# Nanobody substitutions against a Rhizobium toxin

The site on this Rhizobium toxin asks a binder to cover greasy side chains while accommodating the polar ones among them. Its helices present W22, F26, L31, Y38, I42 and F45, with C8 and L10 on a nearby strand, alongside R15, E19, R23, N35 and S39. Burying nonpolar surface is generally favorable, but burying a polar group without a partner carries a cost.

Target sequence: MSVKSRSCKLLPKARQDLEAIWRYTFETWSLQQANTYYSELIGCFPELAAGTARGRKVSGIKPDYLALACGSHFIIYKGDAQTLTIIRILHRRMNIAAHL

Starting nanobody (VHH): QVQLVESGGGLVQPGGSLRLSCAASGSIDNIDLMGWYRQAPGEQRESVASMSYFGRKPYADSVKGRFTISRDNAKNTVALQMNSLKPEDTAVYYCHAIVWRRRREPEYWGQGTQVTVSS

Computed backbone of the complex, before any changes:
């Protein structure tokens, strides 16, 4: 039953993060690699929404925010019973609290 | 359900031009990434051109200066203008879209359109 999956939306800043990651990957390597990595990142969103993947709490940020490792990035998100909200997508080397 | 329908393929002589079009239909409010891939016989599918949500338009090195991706006046439609075609451009060209949707796989592919560049 698909009734367990939450809807998923991206905050404007998270959409900007996706664009920046895609652009960086294209400029550094290739369009092929950029599109492949873009698909990998957004492929994590349905897993979070369905609950088949779950992030962890992070010190120093809001208590309802979670981080899931996906590729070379953390997907920072929160959720209630109906909606999963993607807040940011930050490189795994970044200090998460400093960039929220 | 999203459907992608390509058109505009065909046979053309070297140096010629073709214009491919891709229409996205179904319940689509926003397209995050749309573009074109191609696959020659025995090869892996490769990216040709893409257009991001914010309008950036990168190209594969092999087609830069010859191909132009654009959005047609019709909603959710993208086109690929292919000029100065070479035999090595011969491939099946696929429309590709990433459309973020509630509870759905975000990636969609068309069925492909054949482009043949031959004397």
């Amino acid at each position: 039953m698909s009734v367990k999956s939450r809807s998923c939306k991206l905050l404007p800043k998270a959409r900007q993060d996706l664009e920046a990651i895609w652009r960086y990957t294209f400029e550094t390597w290739s369009l092929q690699q950029a599109n492949t990595y873009y698909s990998e990142l957004i492929g994590c969103f349905p897993e979070l929404a369905a609950g088949t993947a779950r992030g962890r709490k992070v010190s120093g940020i809001k208590p309802d925010y979670l981080a899931l490792a996906c590729g070379s990035h953390f997907i920072i998100y929160k959720g209630d019973a109906q909606t999963l909200t993607i807040i940011r997508i930050l490189h795994r080397r970044m200090n998460i609290a400093a960039h929220l | 359900q999203v459907q992608l329908v390509e058109s505009g393929g065909g046979l053309v002589q070297p140096g010629g031009s073709l214009r491919l079009s891709c229409a996205a239909s179904g319940s689509i409010d926003n397209i995050d990434l749309m573009g074109w891939y191609r696959q020659a016989p025995g090869e892996q599918r490769e990216s040709v051109a893409s257009m991001s949500y914010f309008g950036r338009k990168p190209y594969a090195d092999s087609v830069k200066g010859r191909f132009t991706i654009s959005r047609d006046n019709a909603k959710n439609t993208v086109a690929l203008q292919m000029n100065s075609l070479k035999p090595e451009d011969t491939a099946v060209y696929y429309c590709h879209a990433i459309v973020w949707r509630r509870r759905r796989e975000p990636e969609y592919w068309g069925q492909g359109t054949q482009v043949t560049v031959s004397s």

All structures and outcomes here are model predictions, untested by experiment. Numbering runs sequentially along each chain rather than following an antibody scheme. Substitutions are always in the binder, and each trial is made on and compared with the reference, the best design so far.

## Trial 1: Y53A/P58M/I98S/W100Y

In CDR2, Y53 lies against target R15 and P58 against target W22, F26 and L31. In CDR3, I98 meets target Y38, and W100 covers target C8, L10 and F45. The variant ranks far lower and has no reliable docked structure. Reduced nonpolar contact may contribute, but no single substitution can be blamed.

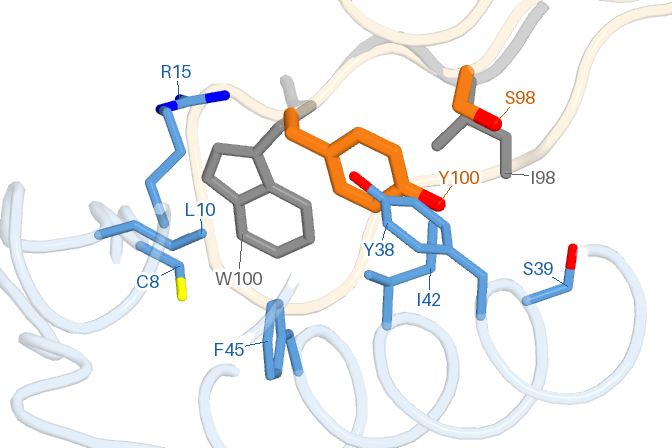
W100Y and I98S overlaid on the reference pose near target L10, Y38 and F45, with old side chains gray, new ones orange and target residues blue. The close-ups each come from a single predicted structure, whose polar contacts are dashed; the text counts only contacts that most of the models share.

## Trial 2: L33Y/Y53S/Y59R/R103Q

L33 in CDR1 contacts target W22 and Y38, Y53 meets target R15, and Y59 in CDR2 grazes target L31. R103 in CDR3 hydrogen-bonds to the backbone of target S5. This combination is expected to be a much weaker binder. Its placement is uncertain, so crowding by tyrosine at 33 is only a guess.

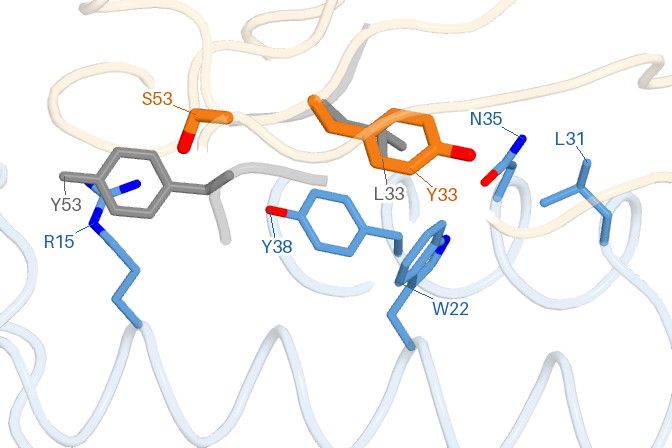
L33Y and Y53S overlaid on the reference pose near target R15, W22 and Y38.

## Trial 3: S50Y/Y53N/R56H/I98E

S50 in CDR2 hydrogen-bonds to target N35 and touches target W22 and L31, while R56 lies along target W22 and the like-charged R23. Y53 and I98 contact target R15 and Y38, respectively. The design ranks far lower, with no dependable pose. Bulk at 50 or charge at 98 could be responsible.

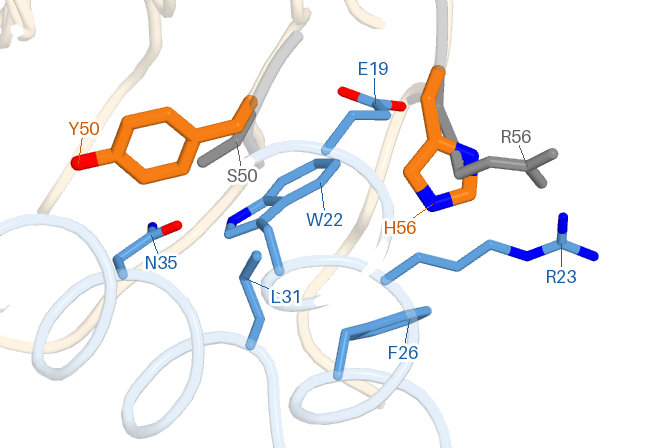
R56H and S50Y overlaid on the reference pose near target W22, R23 and N35.

## Trial 4: F54G

F54 in CDR2 rests on target R15, Q16 and E19. Removing its ring leaves the ranking about the same. Glycine only brushes target E19, binder Y53 leaves target R15, and framework R45 loses a backbone hydrogen bond to target Q32. The ring apparently gains little from such polar neighbors.

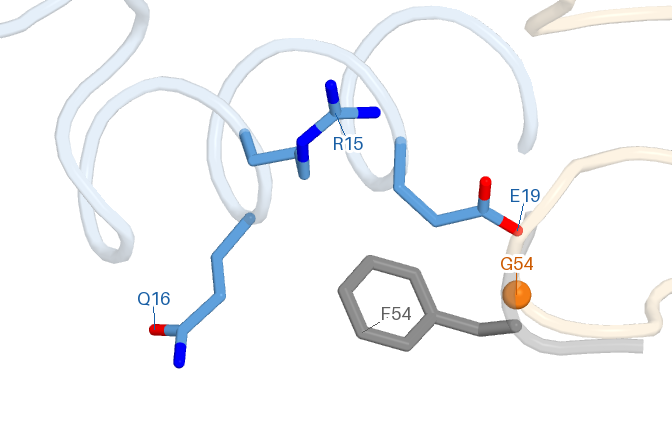
F54G beside target R15, Q16 and E19.

## Trial 5: S50Q/Y53F/R56N/R104T

S50 bonds to target N35, Y53 meets target R15, R56 contacts target W22 and R23, and R104 in CDR3 skims target P46. A much weaker binder is expected, and no convincing complex emerges. Serine 50 is again enlarged, which may matter, though the effects cannot be separated.

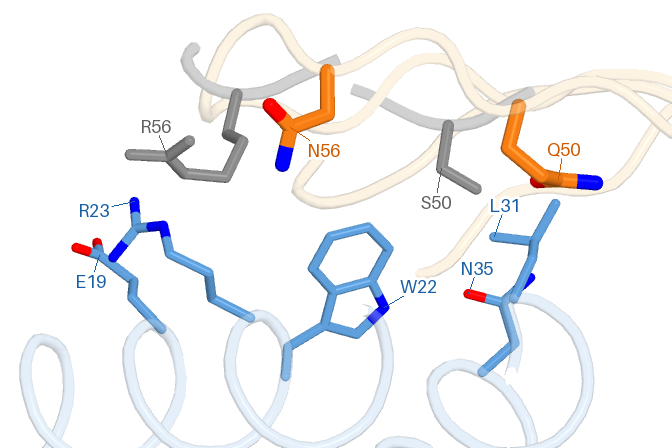
R56N and S50Q near target W22, R23 and N35.

## Trial 6: D32L/S52Q/Y59D/E107F

D32 in CDR1 forms a salt bridge with target R15 and touches target Y38. S52 in CDR2 hydrogen-bonds to target E19 beside W22, E107 in CDR3 bonds to target S39, and Y59 grazes target L31. The result ranks far lower. Three polar partnerships are disturbed at once, but without a trustworthy pose the cause stays open.

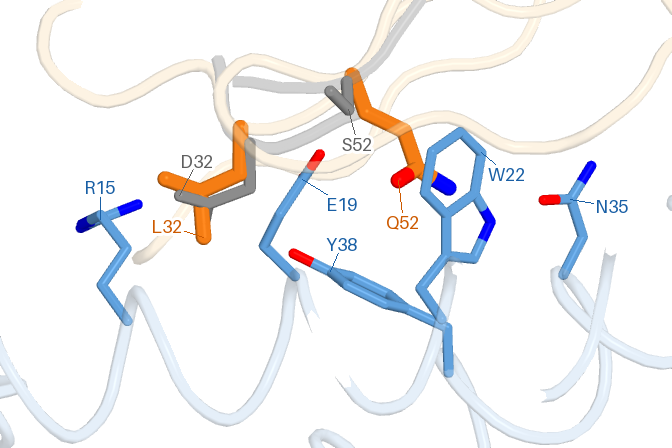
D32L and S52Q overlaid on the reference pose near target R15, E19 and Y38.

## Trial 7: D32Y/I98N/R103S/R104A

D32 pairs with target R15 and, like I98, touches target Y38. R103 and R104 reach target S5 and, faintly, P46. This variant is expected to be a far weaker binder and cannot be placed with confidence. Asparagine at 98 may suit the aromatic surface poorly.

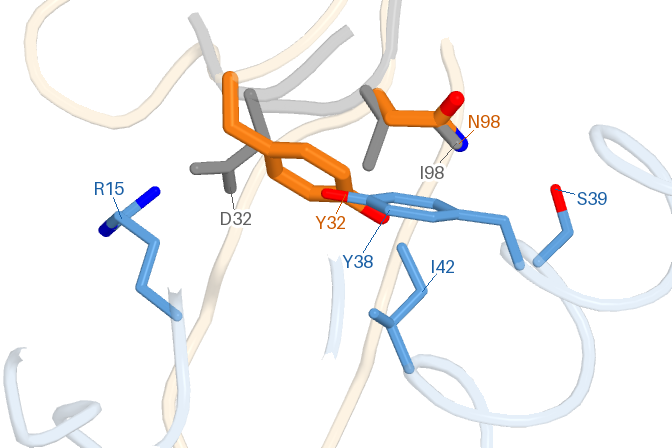
D32Y and I98N overlaid on the reference pose near target R15, Y38 and I42.

## Trial 8: L33R/Y59Q/I98F/P106A

L33 sits against target W22 and Y38, Y59 near target L31, I98 on target Y38, and P106 in CDR3 on target I42. Together the substitutions rank far lower, and the docking is unresolved. A charge between two aromatic rings or extra bulk at 98 might be at fault. The starting design remains the reference.

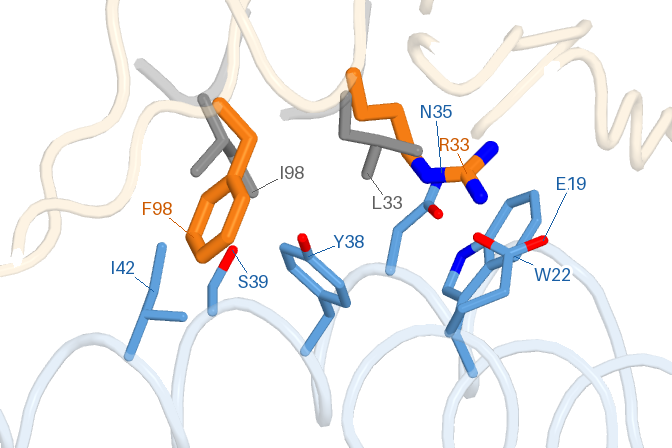
I98F and L33R overlaid on the reference pose near target W22, Y38 and I42.

## Trial 9: S52L

S52 hydrogen-bonds to target E19 and touches target W22. With leucine, the design ranks lower. The W22 contact survives, but the hydrogen bond goes, binder L33 leaves target W22, and binder F54 shifts from target R15 and Q16 toward W22. Binder R102 gains a bond to the target S5 backbone. In this setting, the lost E19 partner and the rearrangement probably outweigh the gains.

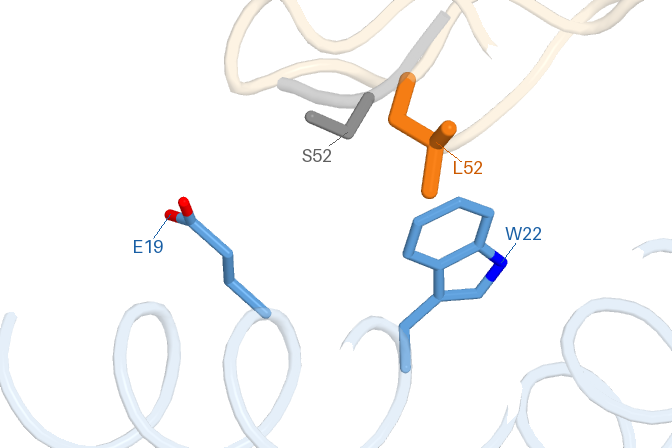
S52L beside target E19 and W22.

## Trial 10: W100L

W100 covers the nonpolar patch of target C8, L10 and F45. The leucine variant is expected to be a much stronger binder and becomes the reference. L100 keeps target L10 and F45 and trades C8 for I42. A compact, branched side chain likely settles between strand and helix better than a broad, rigid indole.

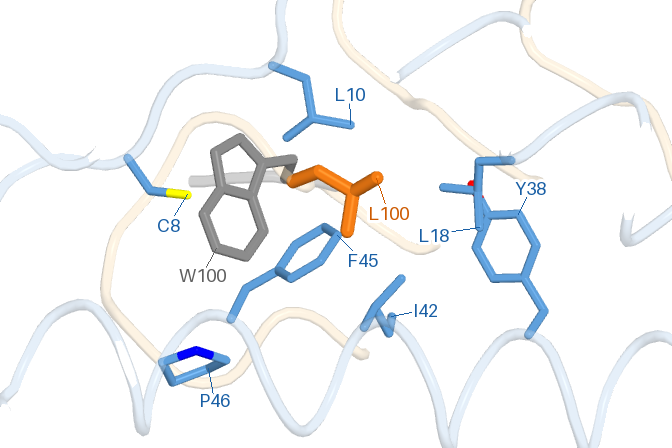
W100L among target C8, L10, I42 and F45.

## Trial 11: R104T

R104 makes only glancing contact with target P46. The ranking is essentially unchanged, and the reference stays. Threonine has no persistent target contact, suggesting that this position contributes little here.

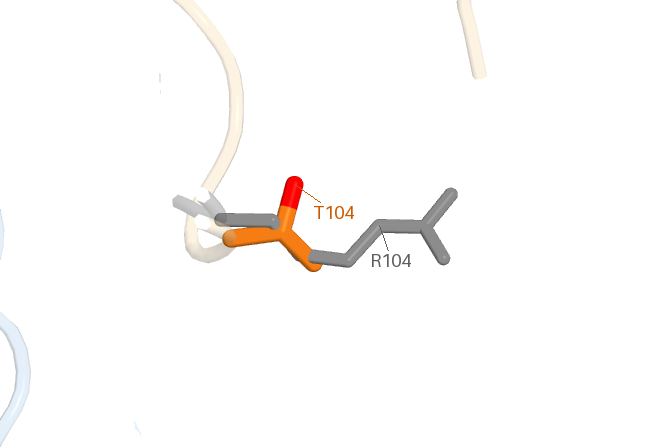
R104T, with no target residue near enough to be drawn.

## Trial 12: E107R

E107 hydrogen-bonds to target S39. Reversing its charge gives what is expected to be a far weaker binder. Arginine still touches S39 but makes no hydrogen bond, a small change for so large a drop. Its length, or another positive charge in an arginine-rich CDR3, may be the problem.

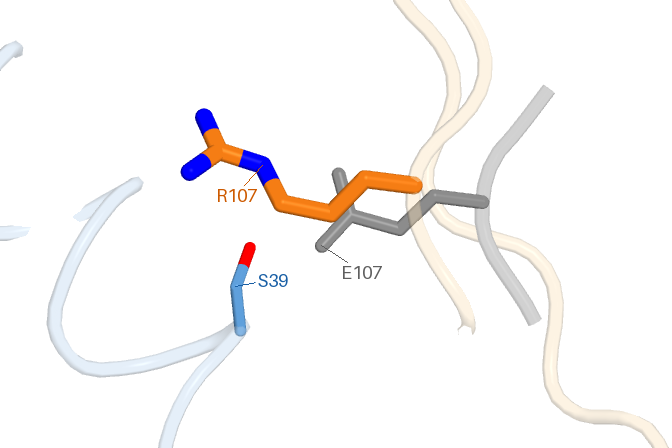
E107R beside target S39.

## Trial 13: P58L

P58 lies on target W22, F26 and L31. Leucine ranks higher and is carried forward. It contacts target W22 and F26, while binder R56 loses contact with F26 and binder D32 gains a backbone hydrogen bond to target Y38. Leucine's longer reach may fit the two rings better, or removing proline may relax the backbone.

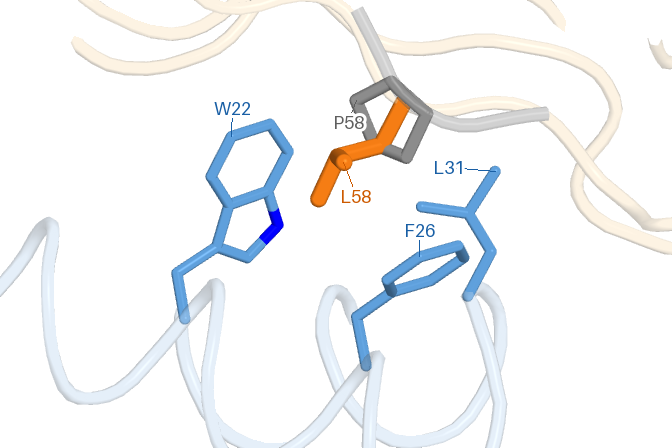
P58L against target W22, F26 and L31.

## Trial 14: S52N

S52 still bonds to target E19 and touches target W22. Asparagine is expected to make a weaker binder. It keeps only the W22 contact, and hydrogen bonds from binder D32 to target Y38 and framework S47 to target N35 also disappear. Being polar is apparently not enough to reproduce serine's geometry.

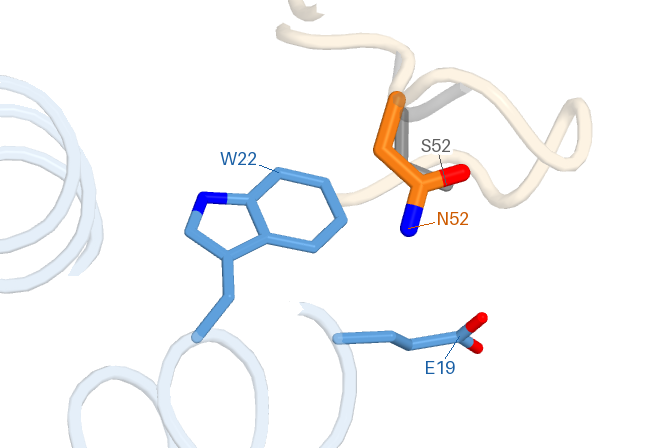
S52N beside target E19 and W22.

## Trial 15: I98L

I98 now spans target Y38, S39 and I42. Its isomer ranks about level, so isoleucine stays. Leucine keeps Y38 and S39 but misses I42, and binder E107 loses its bond to target S39. Similar aliphatic cover of Y38 seems sufficient.

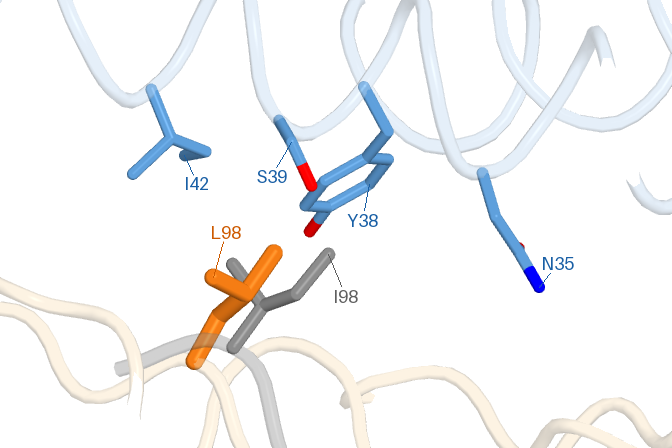
I98L near target Y38, S39 and I42.

## Trial 16: D32L/S52L/R56T/R101G

D32 pairs with target R15 and contacts target Y38, and S52 bonds to target E19. R56 now forms a salt bridge with target E19 while lying against target W22 and close to R23. R101 in CDR3 has no lasting contact. The combination is expected to be a stronger binder and becomes the reference.

L32 gives up the salt bridge and nestles against target L10, Y38 and I42, while L52 contacts target E19, W22 and Y38. T56 hydrogen-bonds to target E19 without placing a positive charge beside R23, and G101 grazes target P46. In the framework, Y37 gains a bond to target N35 as S47 loses one.

S52L ranks lower alone in trial 9, so context may matter: T56 could satisfy E19 while the leucines extend the nonpolar contact. None of the four can be credited individually.

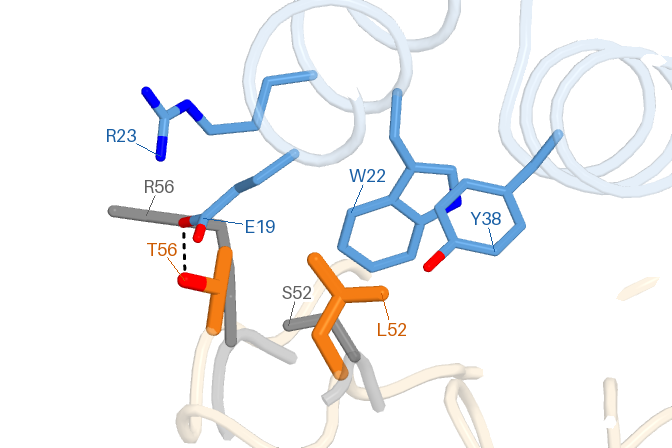
R56T and S52L near target E19, W22, R23 and Y38.

## Trial 17: L52V/L58V/V99I/R104T

L52 contacts target E19, W22 and Y38, and L58 covers target W22, F26 and L31. In CDR3, V99 brushes target I42 and R104 rests on target E47. This set ranks lower. V52 no longer reaches target Y38, though binder L33 regains it, and V58 keeps the same partners. I99 has no stable contact, and T104 only skims the target. Shorter side chains may fill the interface less well, but the cause is not isolated.

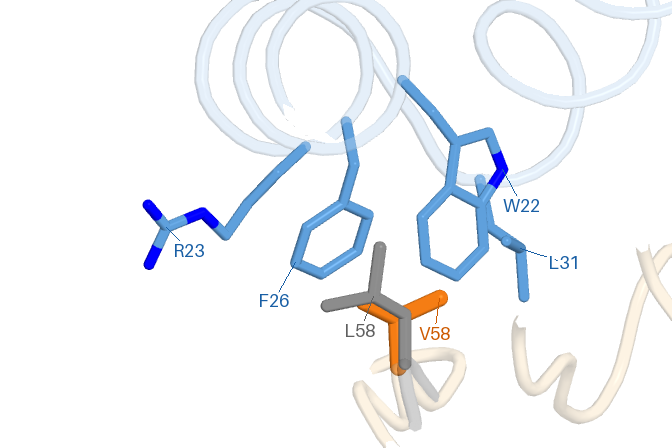
L58V near target W22, F26 and L31.

## Trial 18: E107Q

E107 now touches target S39 without a hydrogen bond. Glutamine is expected to bind about as well, and the reference is kept. It restores the bond, so neither that bond nor the negative charge seems decisive.

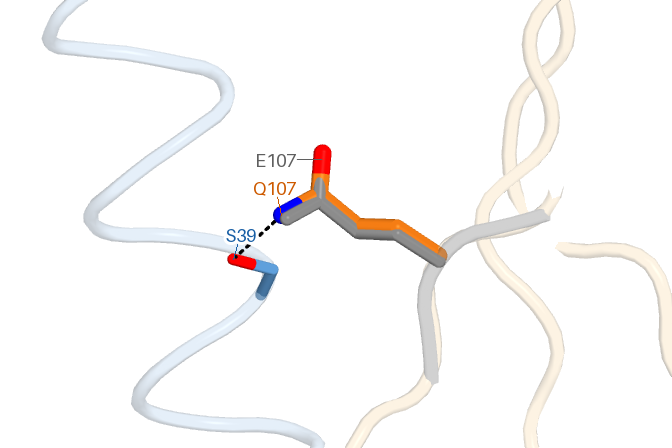
E107Q beside target S39.

## Trial 19: E107N

The reference E107 again rests on target S39. Shortening it to asparagine makes no appreciable difference in rank, and glutamate is retained. N107 also hydrogen-bonds to S39, reinforcing the inference that this bond adds little.

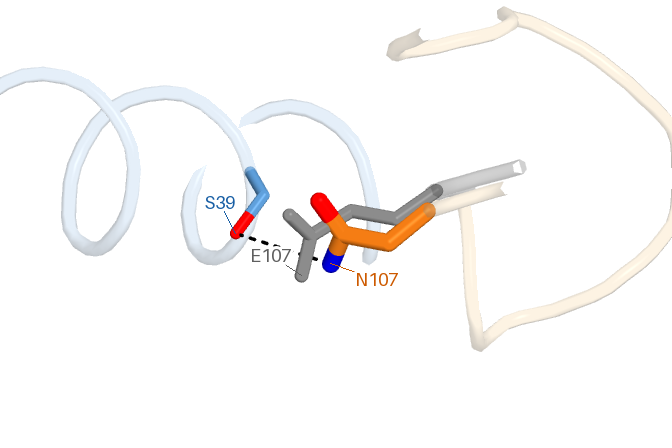
E107N beside target S39.

## The final design

The best design comes from trial 16 and carries D32L/S52L/R56T/P58L/W100L/R101G. It ranks far higher than the start, and its interface is predicted with confidence.

Final sequence: QVQLVESGGGLVQPGGSLRLSCAASGSIDNILLMGWYRQAPGEQRESVASMLYFGTKLYADSVKGRFTISRDNAKNTVALQMNSLKPEDTAVYYCHAIVLGRRREPEYWGQGTQVTVSS

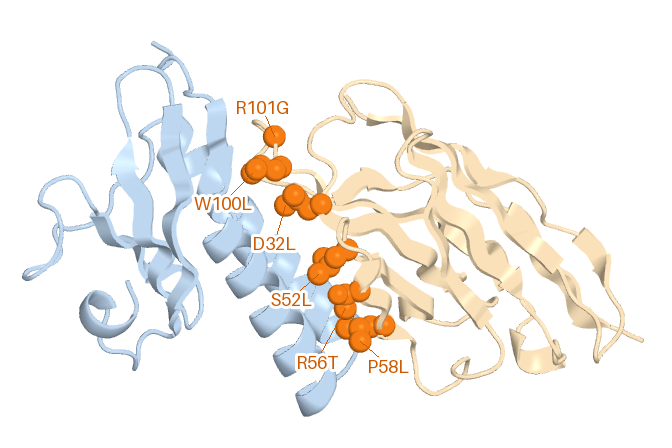
The final complex, with the target pale blue, the binder pale orange and side chains that differ from the start as orange spheres.

## What this target wants

The predictions favor medium-sized aliphatic side chains over two nonpolar patches. The clearest case is leucine at binder 100, against target L10 and F45, followed by leucine at 58, against target W22 and F26. Between them, isoleucine or leucine at 98 covers target Y38. Leucines at 32 and 52 join it there, but are supported only as a package with T56 and G101.

The favored design also gives polar groups partners: binder S50 and Y37 for target N35, S47 for target Q32, and T56 for target E19. Position 107 accepts glutamate, glutamine or asparagine, while the side chains at 54 and 104 appear dispensable where tested alone.

The predictions argue against tryptophan at 100, arginine at 107, and replacing S52 with leucine or asparagine on its own. Bulky or charged replacements at 33, 50 and 98 deserve caution, although that evidence comes only from combined substitutions.